Biochemist: The target is a GntR-family transcriptional regulator from Bacillota, possibly just one domain of it. Target sequence: MNIFLSNLSGKSLYEQIYEQIKQQILEGTLSAGAALPTIRGLAKDLKISVITTARAYSDLERDGFIYSVVGKGSFVSERNQEFVSRQNRSEMRENIQKAVQIARRMNMTRQDFREFVEEVAEGEQWKD
The binder is a nanobody, numbered sequentially along the chain. Starting sequence: EVQLVESGGGLVQAGGSLRLSCVASGITFFLDLAAWYRQPPGNERDWVATIDDDKTEYADSVKGRFTVSRDNAKNTLYLQMNSLEPEDTATYYCWDADEGIWGQGTLVTVSS

Modelled complex:
């Protein structure tokens, strides 16, 4: 597991840890069932506060990316269809929100935006 | 069996105070690294406060009003909540980082 922290990213340290572990899980670099470092061990290796690392781990567990086994540590969660669907829906919501922000900056009406979304969607192949 | 049990929730008037407790049972270690989270009705669970031995950190929304503390002799984590506001209404959960376990939650309702 590789974590790279940057003061230039504009994101808090716990947010960087969260996103990098999440991305490695979703990409398959961290396999389902793999053990994560302990919170204290990772904090020591990264030379950051234990509280920062703990926030990242608790947020990953809240979101279903990792689970804990009493006395054994934290592990990468199994990917199932419901989990994958929830993650895909969350990503889609985020991208749509960004598109809405751009559309508002362009002074588009809500109807203009709907028509543009349909135009973009018509350029793609869809499953019937 | 290892478990965390929260208590001390209830109905309180705005401006009031409550003290929540989280008792760890079946554990042979102290709650050295532990946290409080809360889940407002219809919302996701949000971080409230963390204690690591003597160090504490708080969410901006509760700084100066909430205090986390620990009694190692009783294996108990506390959250003292003062100057409560309706926005503090939530189910409060404790979390032990070393074992990765959550309590069942205790409901706090703050009326205006």
């Amino acid at each position: 597991m590789n974590i790279f922290l940057s003061n230039l990213s504009g994101k808090s340290l716990y947010e960087q840890i969260y996103e990098q572990i999440k991305q490695q899980i979703l990409e398959g670099t961290l396999s389902a069932g793999a053990a994560l470092p302990t919170i204290r061990g990772l904090a020591k290796d990264l030379k950051i506060s234990v509280i920062t690392t703990a926030r990242a781990y608790s947020d990953l567990e809240r979101d279903g990316f990792i689970y804990s086994v009493v006395g054994k540590g934290s592990f990468v969660s199994e990917r199932n269809q419901e989990f994958v669907s929830r993650q895909n829906r969350s990503e889609m919501r985020e991208n749509i929100q960004k598109a809405v922000q751009i559309a508002r900056r362009m002074n588009m009406t809500r109807q203009d935006f709907r028509e543009f979304v349909e135009e973009v969607a018509e350029g793609e192949q869809w499953k019937d | 069996e290892v478990q965390l049990v929260e208590s001390g929730g209830g109905l309180v008037q705005a401006g009031g105070s409550l003290r929540l407790s989280c008792v760890a049972s079946g554990i042979t270690f102290f709650l050295d690294l532990a946290a409080w989270y809360r889940q407002p009705p219809g919302n996701e669970r949000d971080w409230v406060a963390t204690i690591d031995d003597d160090k504490t950190e708080y969410a901006d929304s509760v700084k100066g009003r909430f205090t986390v503390s620990r009694d190692n002799a009783k294996n108990t984590l506390y959250l003292q909540m003062n100057s409560l506001e309706p926005e503090d209404t939530a189910t409060y959960y404790c979390w032990d980082a070393d074992e990765g376990i959550w309590g069942q939650g205790t409901l706090v309702t703050v009326s205006s």
Where does it sit?

Structural biologist: On a patch built mostly from target helices, with a strand and a loop beside them. Its apolar part includes V50, I51, A54 and V70. Around that lie charged residues: R40, R55 and R62 are positive, D59, E61 and D63 negative. S58, S68 and G71 offer hydrogen bonds. In the starting design, L33, T50, D52 and W95 pack on the helices, D52 and D98 pair with R40, and E99 reaches the backbone of G71. Structures and outcomes here are all computed, not measured, and the binding predictions may be wrong.

Biochemist: Step 1 is D32Y/G100K, one mutation in CDR1 and one in CDR3. How does it do?

Structural biologist: It is far inferior by the score, so the working design stays as it was. D32 had only slight contact with target R40, and G100 only slight contact with E61 and S68. The model can't place the variant reliably, so the new contacts are unknown. One possible factor is that tyrosine gives up a negative charge near R40.

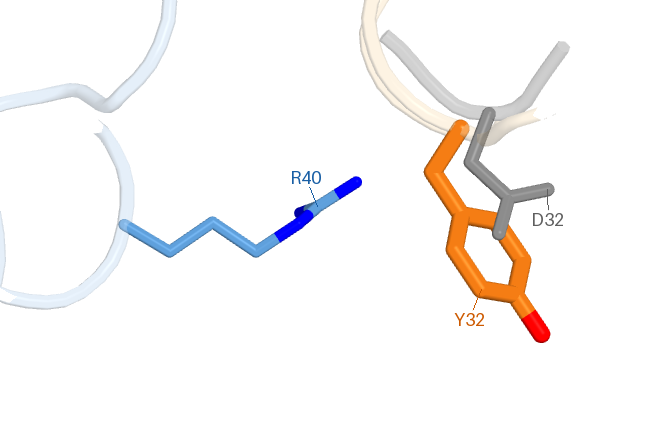
D32Y near target R40, with the old side chain gray, the new one orange and the target blue; the variant is laid onto the earlier pose. These views use one predicted model apiece and draw its polar contacts as dashes; the text follows the consensus of the predictions, so the two can differ.

Biochemist: Step 2 tries L33A in CDR1 with E99L/G100V in CDR3.

Structural biologist: This is a much poorer predicted binder, and the working design is unchanged. L33 packs on target V50 and A54, while the side chain of E99 hydrogen-bonds to the backbone of G71. Alanine is smaller and leucine can't make that hydrogen bond, so both interactions may suffer. With no dependable pose, that remains an inference.

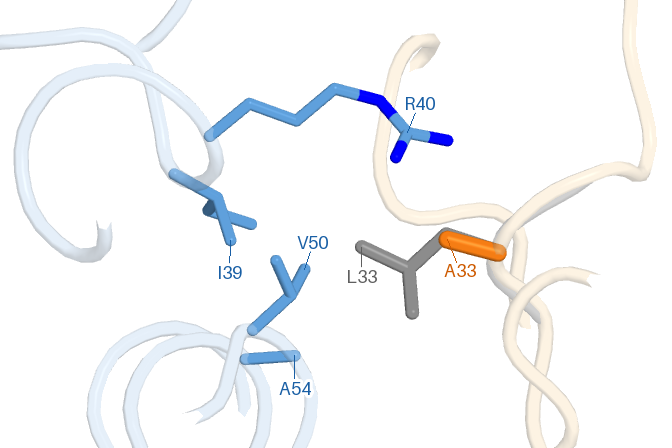
L33A beside target I39, R40, V50 and A54, with the variant laid onto the earlier pose.

Biochemist: Step 3 stays within CDR3: W95N/A97M/E99Y.

Structural biologist: A large predicted loss; none of the three is kept. W95 packs on target A54 and S58, A97 has a marginal contact with I39, and E99 holds G71. Asparagine is smaller and more polar than tryptophan, so it probably covers A54 less well. The variant's own contacts can't be read with confidence.

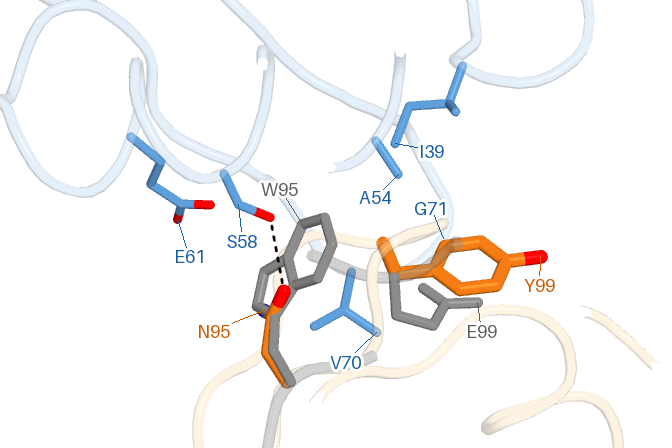
W95N and E99Y, shown with target I39, A54, S58, E61, V70 and G71.

Biochemist: In step 4, E57K in CDR2 reverses a charge, and E99D in CDR3 shortens an acid.

Structural biologist: The pair is predicted to bind far more weakly, so the starting design remains the working design. E57 packs on target I51, and E99 bonds to the G71 backbone. Aspartate keeps the charge of E99 but is shorter, and may not reach as well. The step can't separate that from the effect of lysine at 57, and the pose is uncertain.

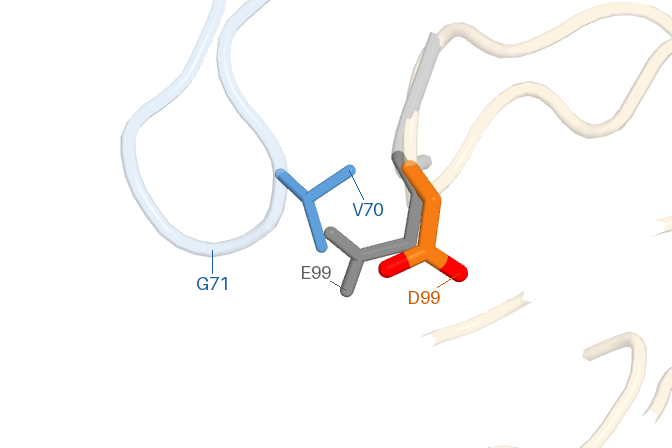
E99D near target V70 and G71, with the variant laid onto the earlier pose.

Biochemist: Step 5 combines D52L in CDR2 with W95H in CDR3. One mutation removes a charge, the other a large aromatic.

Structural biologist: The modelled interface improves, and both mutations are carried forward. D52 had paired with target R40 while packing on V50 and I51. L52 gives up the salt bridge but keeps the packing, and D98 still pairs with R40. H95 hydrogen-bonds to S58 and E61, though contact with A54 goes. Elsewhere, I101 now packs on V70 and Y37 loses its hydrogen bond to S58. An apolar leucine plausibly suits V50 and I51 better than a charged aspartate, but the gain belongs to the pair.

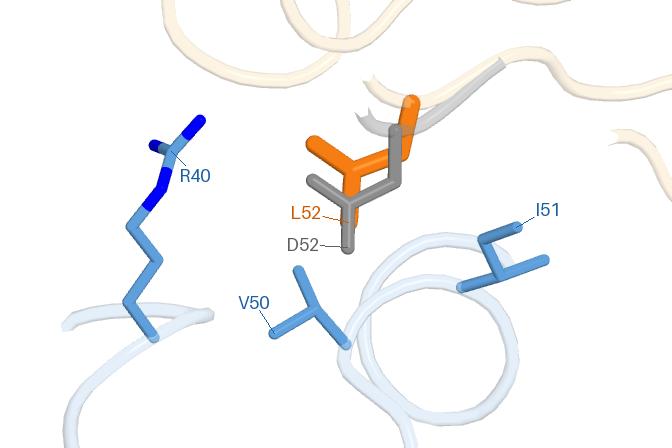
D52L with target R40, V50 and I51.

Biochemist: From that design, step 6 makes D53G/T56A in CDR2 and G100L in CDR3.

Structural biologist: It is superior by the score, and all three join the working design. Residues 53 and 56 have no steady target contact before or after. L100, by contrast, packs on target Y57, S58, E61 and S68, where G100 made only slight contact. D32 now forms a salt bridge with R40, and the backbone of E99 hydrogen-bonds to S68; H95 loses its bond to E61. The added apolar surface at 100 is a likely contributor, though no variant isolates it.

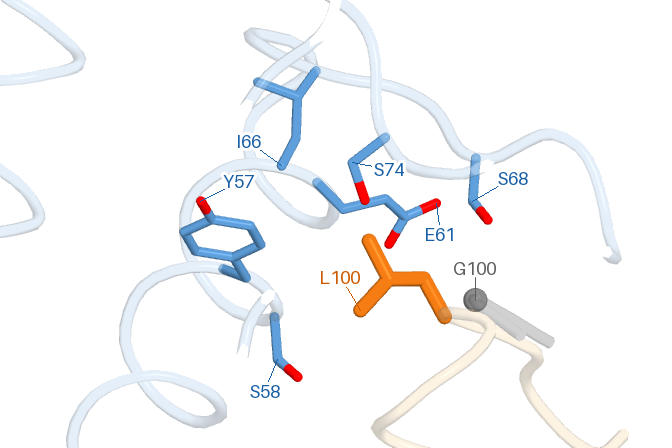
G100L among target Y57, S58, E61, I66, S68 and S74.

Biochemist: Step 7 is D32E/L33I in CDR1 plus E57L in CDR2. The first two look conservative.

Structural biologist: Even so, the result is a much poorer predicted binder, and the step 6 design stands. D32 pairs with target R40, L33 packs on V50 and A54, and E57 packs on I51. Charge is kept at 32 and apolar character at 33, so chemical class alone doesn't explain the loss. Shape may matter, but there is no trustworthy pose to show it.

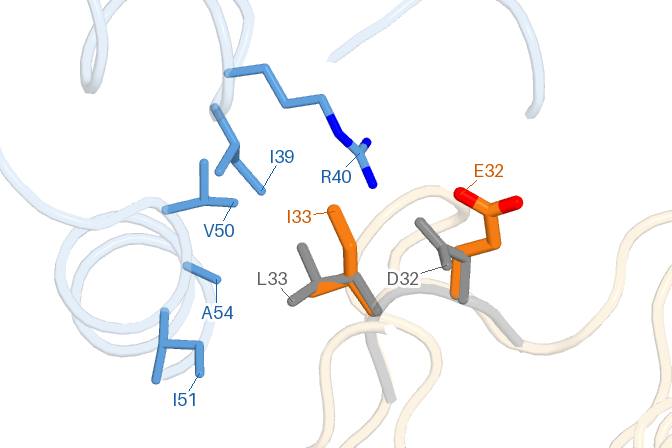
D32E and L33I near target I39, R40, V50, I51 and A54, with the variant laid onto the earlier pose.

Biochemist: Step 8 brings T50P/E57T in CDR2 and E99T in CDR3.

Structural biologist: The modelled interface deteriorates badly, and nothing is adopted. T50 and E57 both pack on target I51. E99 does more: its backbone bonds to S68, its side chain bonds to the G71 backbone, and it packs on V70. Threonine is shorter and uncharged, so it may not replace that side chain. Again, the variant's placement is too uncertain to check.

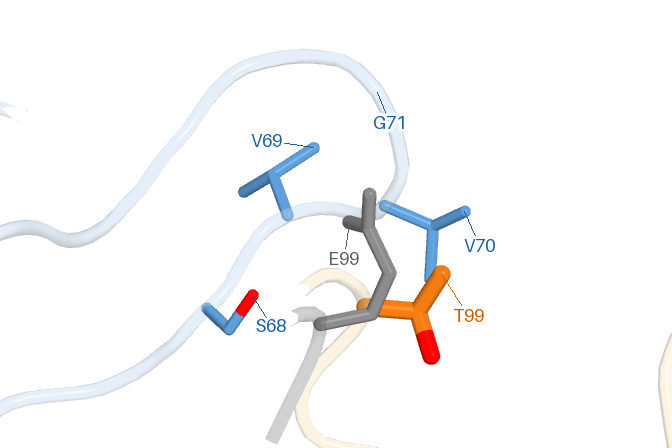
E99T with target S68, V69, V70 and G71, the variant laid onto the earlier pose.

Biochemist: Step 9 covers all three CDRs: L33I, L52M and H95S.

Structural biologist: By the score it is far inferior, so the working design keeps its leucines and H95. L33 and L52 pack against target V50, with L52 also on I51, while H95 packs on and hydrogen-bonds to S58. Serine is polar but smaller than histidine, and may lose some of that contact. No confident model shows which change matters most.

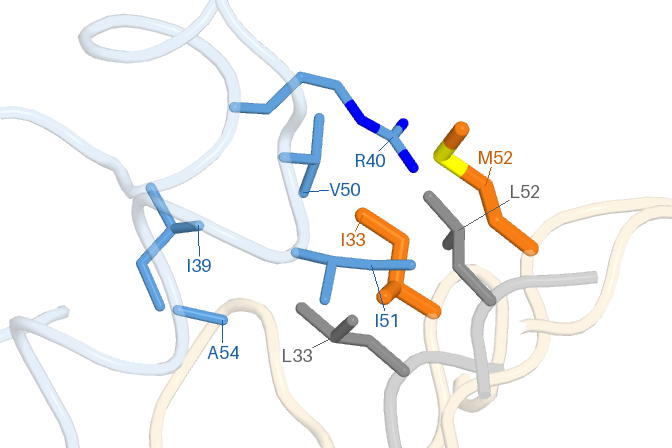
L33I and L52M against target I39, R40, V50, I51 and A54.

Biochemist: Step 10 is T28D in CDR1, L52Y in CDR2 and H95W in CDR3, which returns tryptophan to position 95.

Structural biologist: That is a large predicted loss, and the working design doesn't change. Here the new contacts are visible. Y52 still packs on target V50 and I51 and adds a hydrogen bond to R40; W95 packs on I39, A54 and S58; Y37 bonds to S58. But E99 loses its bonds to both S68 and G71, and L100 trades Y57 for G73. Residue 28 touches nothing steadily. The larger aromatics may disturb the rest of CDR3, at a cost greater than their own contacts repay.

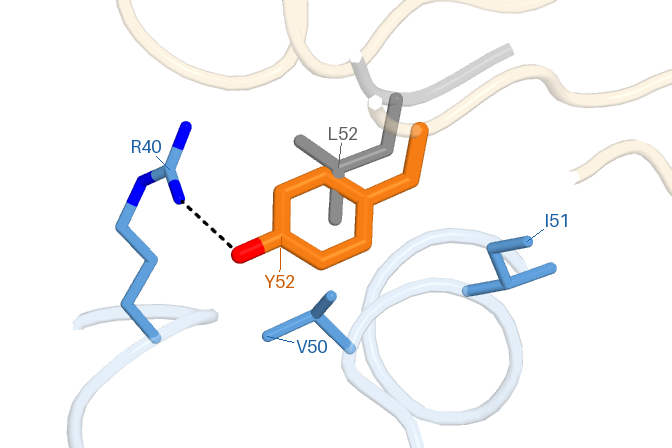
L52Y with target R40, V50 and I51.

Biochemist: Step 11 remains in CDR2, with T50F/K55T/E57D.

Structural biologist: This variant is predicted to bind more tightly, and it becomes the working design. T50 packed on target I51 alone; F50 packs on I51, A54 and R55. D57 keeps the contact with I51 that E57 had, and residue 55 has only slight contact either way. Y37 gains a hydrogen bond to D59, although D46 now sits near that same acid, a like-charge pairing. The broader apolar surface of phenylalanine probably helps, but the three mutations are untested apart.

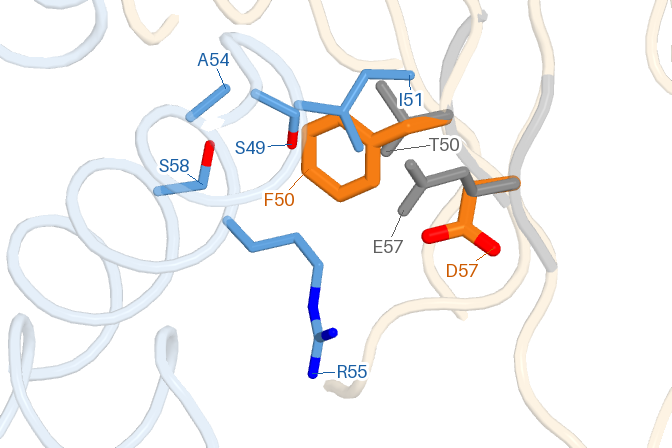
T50F and E57D with target S49, I51, A54, R55 and S58.

Biochemist: Step 12 pairs L33W in CDR1 with L100K in CDR3.

Structural biologist: It comes out as a much poorer predicted binder, so L33 and L100 stay. L33 packs on target V50 and A54; L100 packs on Y57, S58, E61 and S68. A charged lysine is probably a weak substitute for leucine's apolar packing, even with E61 nearby. The model gives no reliable view of either new side chain.

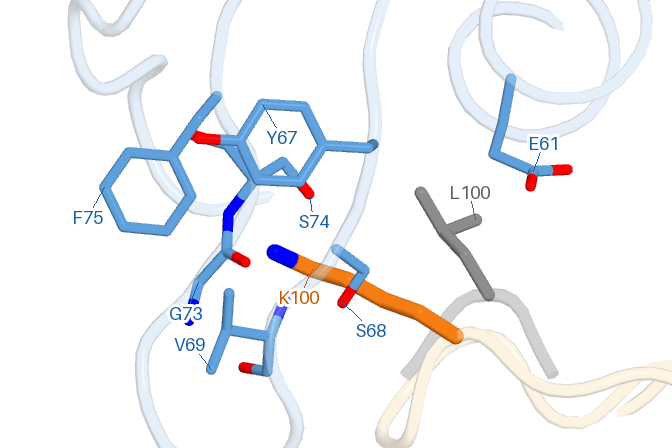
L100K near target E61, Y67, S68, V69, G73, S74 and F75, with the variant laid onto the earlier pose.

Biochemist: Step 13 puts polar groups at two leucine positions: L52E in CDR2 and L100Q in CDR3.

Structural biologist: The predicted loss is large, and the working design is retained. E52 gains a salt bridge with target R40 and still packs on V50 and I51. Q100 hydrogen-bonds to S68 but no longer packs on Y57, S58 or E61. D57 loses I51, and H95 loses its bond to S58. Y37 swaps D59 for S58, and D46 pairs with R62. The new polar contacts apparently don't make up for the lost packing.

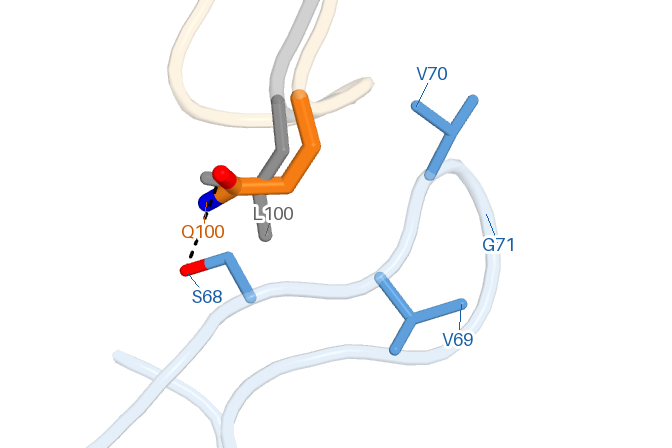
L100Q with target S68, V69, V70 and G71, the old binder laid onto the new pose.

Biochemist: Step 14 is F50T in CDR2 with E99D in CDR3.

Structural biologist: It is inferior by the score, though not drastically, and neither mutation is kept. T50 holds on to target I51 but loses A54 and R55. D99 keeps its backbone bond to S68 and its packing on V70, but not the side-chain bond to G71. Relief of the like-charge contact between D46 and D59 doesn't rescue the step. Smaller side chains at both positions plausibly leave less contact.

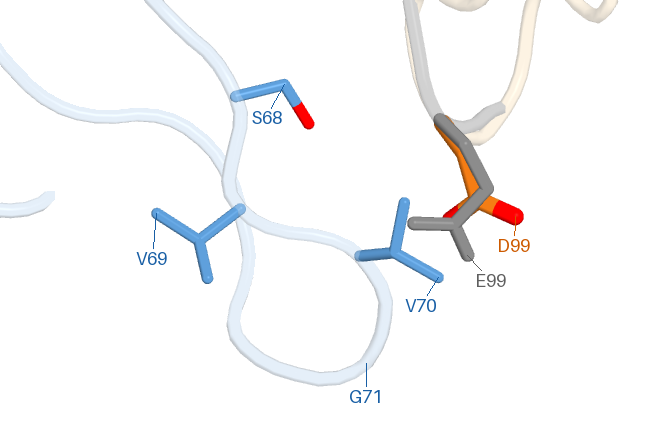
E99D with target S68, V69, V70 and G71.

Biochemist: Step 15 changes all three CDRs: L33Y, L52V and D98P.

Structural biologist: The variant is predicted to bind far more weakly, leaving the working design in place. L33 and L52 pack on the target helices, and D98 forms a salt bridge with R40. Proline has no charge, so it can't keep that salt bridge. What the other two do is unclear, because the pose isn't dependable.

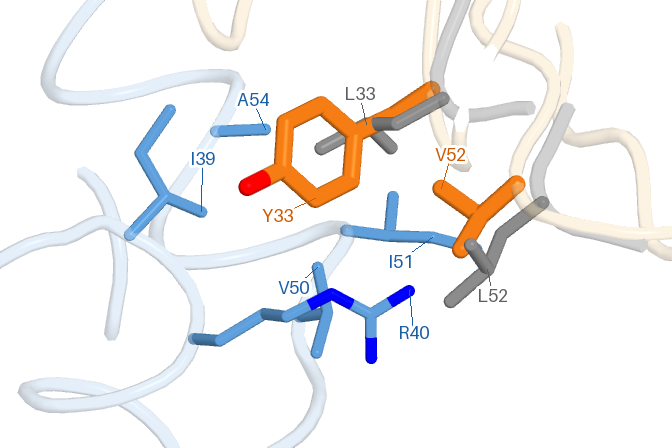
L33Y and L52V with target I39, R40, V50, I51 and A54.

Biochemist: Step 16 has L52V again, now with D98Q/E99S in CDR3.

Structural biologist: A predicted loss, but not a large one; the working design is kept. V52 still packs on target I51 but drops V50. Q98 has only a trace of contact with R40, and S99 retains the backbone bond to S68 while losing V70 and G71. I101 also leaves V70, and L33 gains I39. Neutral glutamine can't form a salt bridge, which may be part of the cost.

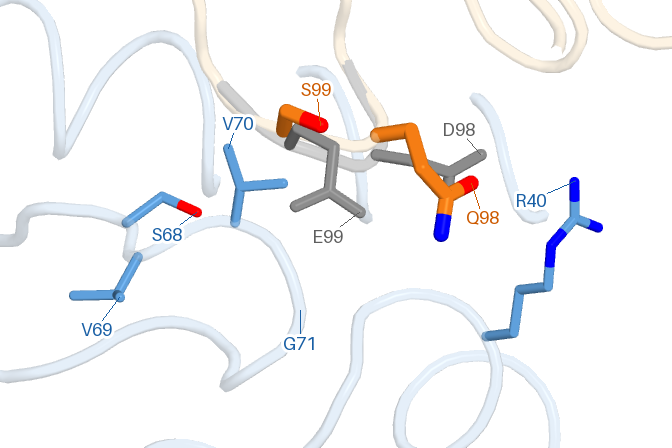
D98Q and E99S with target R40, S68, V69, V70 and G71.

Biochemist: Step 17 is F50Y in CDR2, adding just a hydroxyl, together with H95S in CDR3.

Structural biologist: The modelled interface deteriorates sharply, and F50 and H95 remain. F50 packs on target I51, A54 and R55; H95 packs on and bonds to S58. The extra polar group may not suit the apolar part of that site, but serine at 95 could equally be responsible. The uncertain pose doesn't settle it.

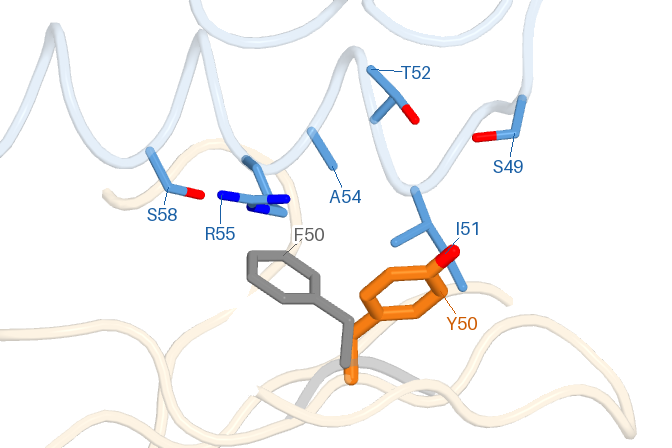
F50Y near target S49, I51, T52, A54, R55 and S58, with the variant laid onto the earlier pose.

Biochemist: Step 18 is F30A/L33D in CDR1 and T55L in CDR2.

Structural biologist: Far inferior by the score; the working design holds. F30 has no steady target contact and T55 only a slight one with I51, whereas L33 packs on V50 and A54. A charged aspartate is a poor chemical match for those apolar residues, which is the likeliest reason, though the model is too unsure to confirm it.

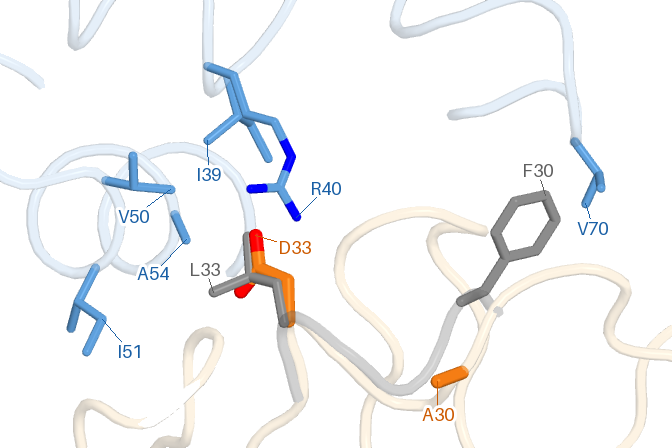
F30A and L33D near target I39, R40, V50, I51, A54 and V70, with the variant laid onto the earlier pose.

Biochemist: Step 19 is D32G/L33F in CDR1 and L100I in CDR3.

Structural biologist: Another large predicted loss, and again nothing is carried forward. D32 pairs with target R40, and glycine has no side chain to do so. L33F and L100I stay apolar, so polarity can't account for them, and no reliable pose shows how they fit.

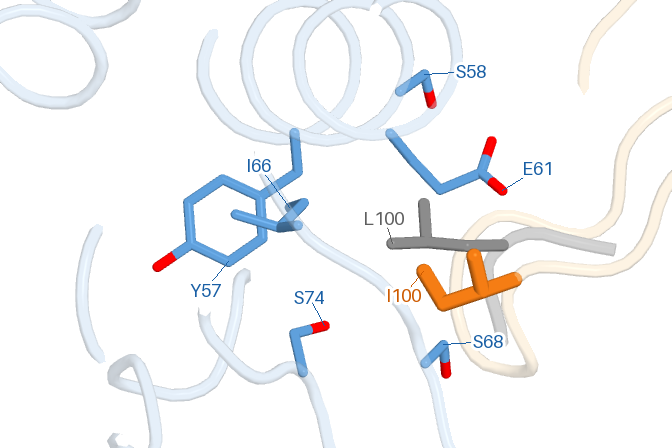
L100I near target Y57, S58, E61, I66, S68 and S74, with the variant laid onto the earlier pose.

Biochemist: Which design is best overall, then?

Structural biologist: The one from step 11, which is far superior to the start by the score, with moderate confidence in its predicted interface. Final sequence: EVQLVESGGGLVQAGGSLRLSCVASGITFFLDLAAWYRQPPGNERDWVAFILGDTADYADSVKGRFTVSRDNAKNTLYLQMNSLEPEDTATYYCHDADELIWGQGTLVTVSS

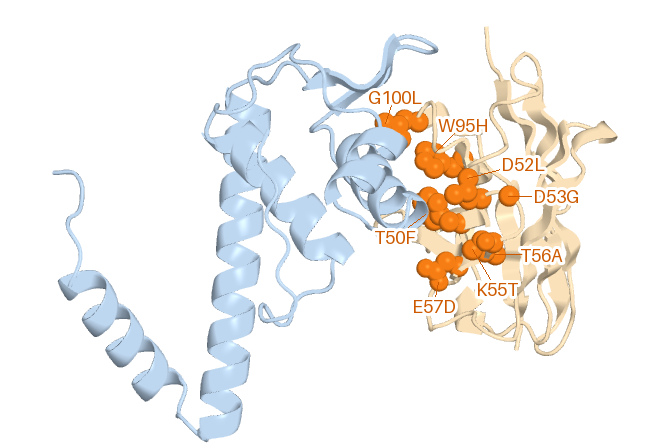
The whole final complex, with the target pale blue, the binder pale orange and the side chains that differ from the start as orange spheres.

Biochemist: What does this target want from a binder?

Structural biologist: Every step joins several mutations, so these are leanings, not isolated effects. The predictions favor apolar side chains over the helix patch: L33 on V50 and A54, L52 on V50 and I51, and F50 on I51, A54 and R55. All the replacements tried for those three fall in losing steps, including close relatives such as isoleucine at 33, valine at 52 and tyrosine at 50. L100 also looks worth keeping: lysine, glutamine and isoleucine there all accompany large losses.

Near R40, the predictions favor acids at 32 and 98. At 99, glutamate is preferred, since it reaches G71 and V70 while its backbone meets S68; shorter, uncharged or aromatic replacements all sit in losing steps. H95 suits S58, whereas asparagine, serine and tryptophan at 95 fare poorly in their combinations. D57 keeps contact with I51.

So the advice is to avoid charge in the apolar patch, to avoid removing the acids that face R40, and not to assume that a new hydrogen bond or salt bridge pays for lost packing. Even conservative swaps deserve suspicion here, ideally tested one at a time.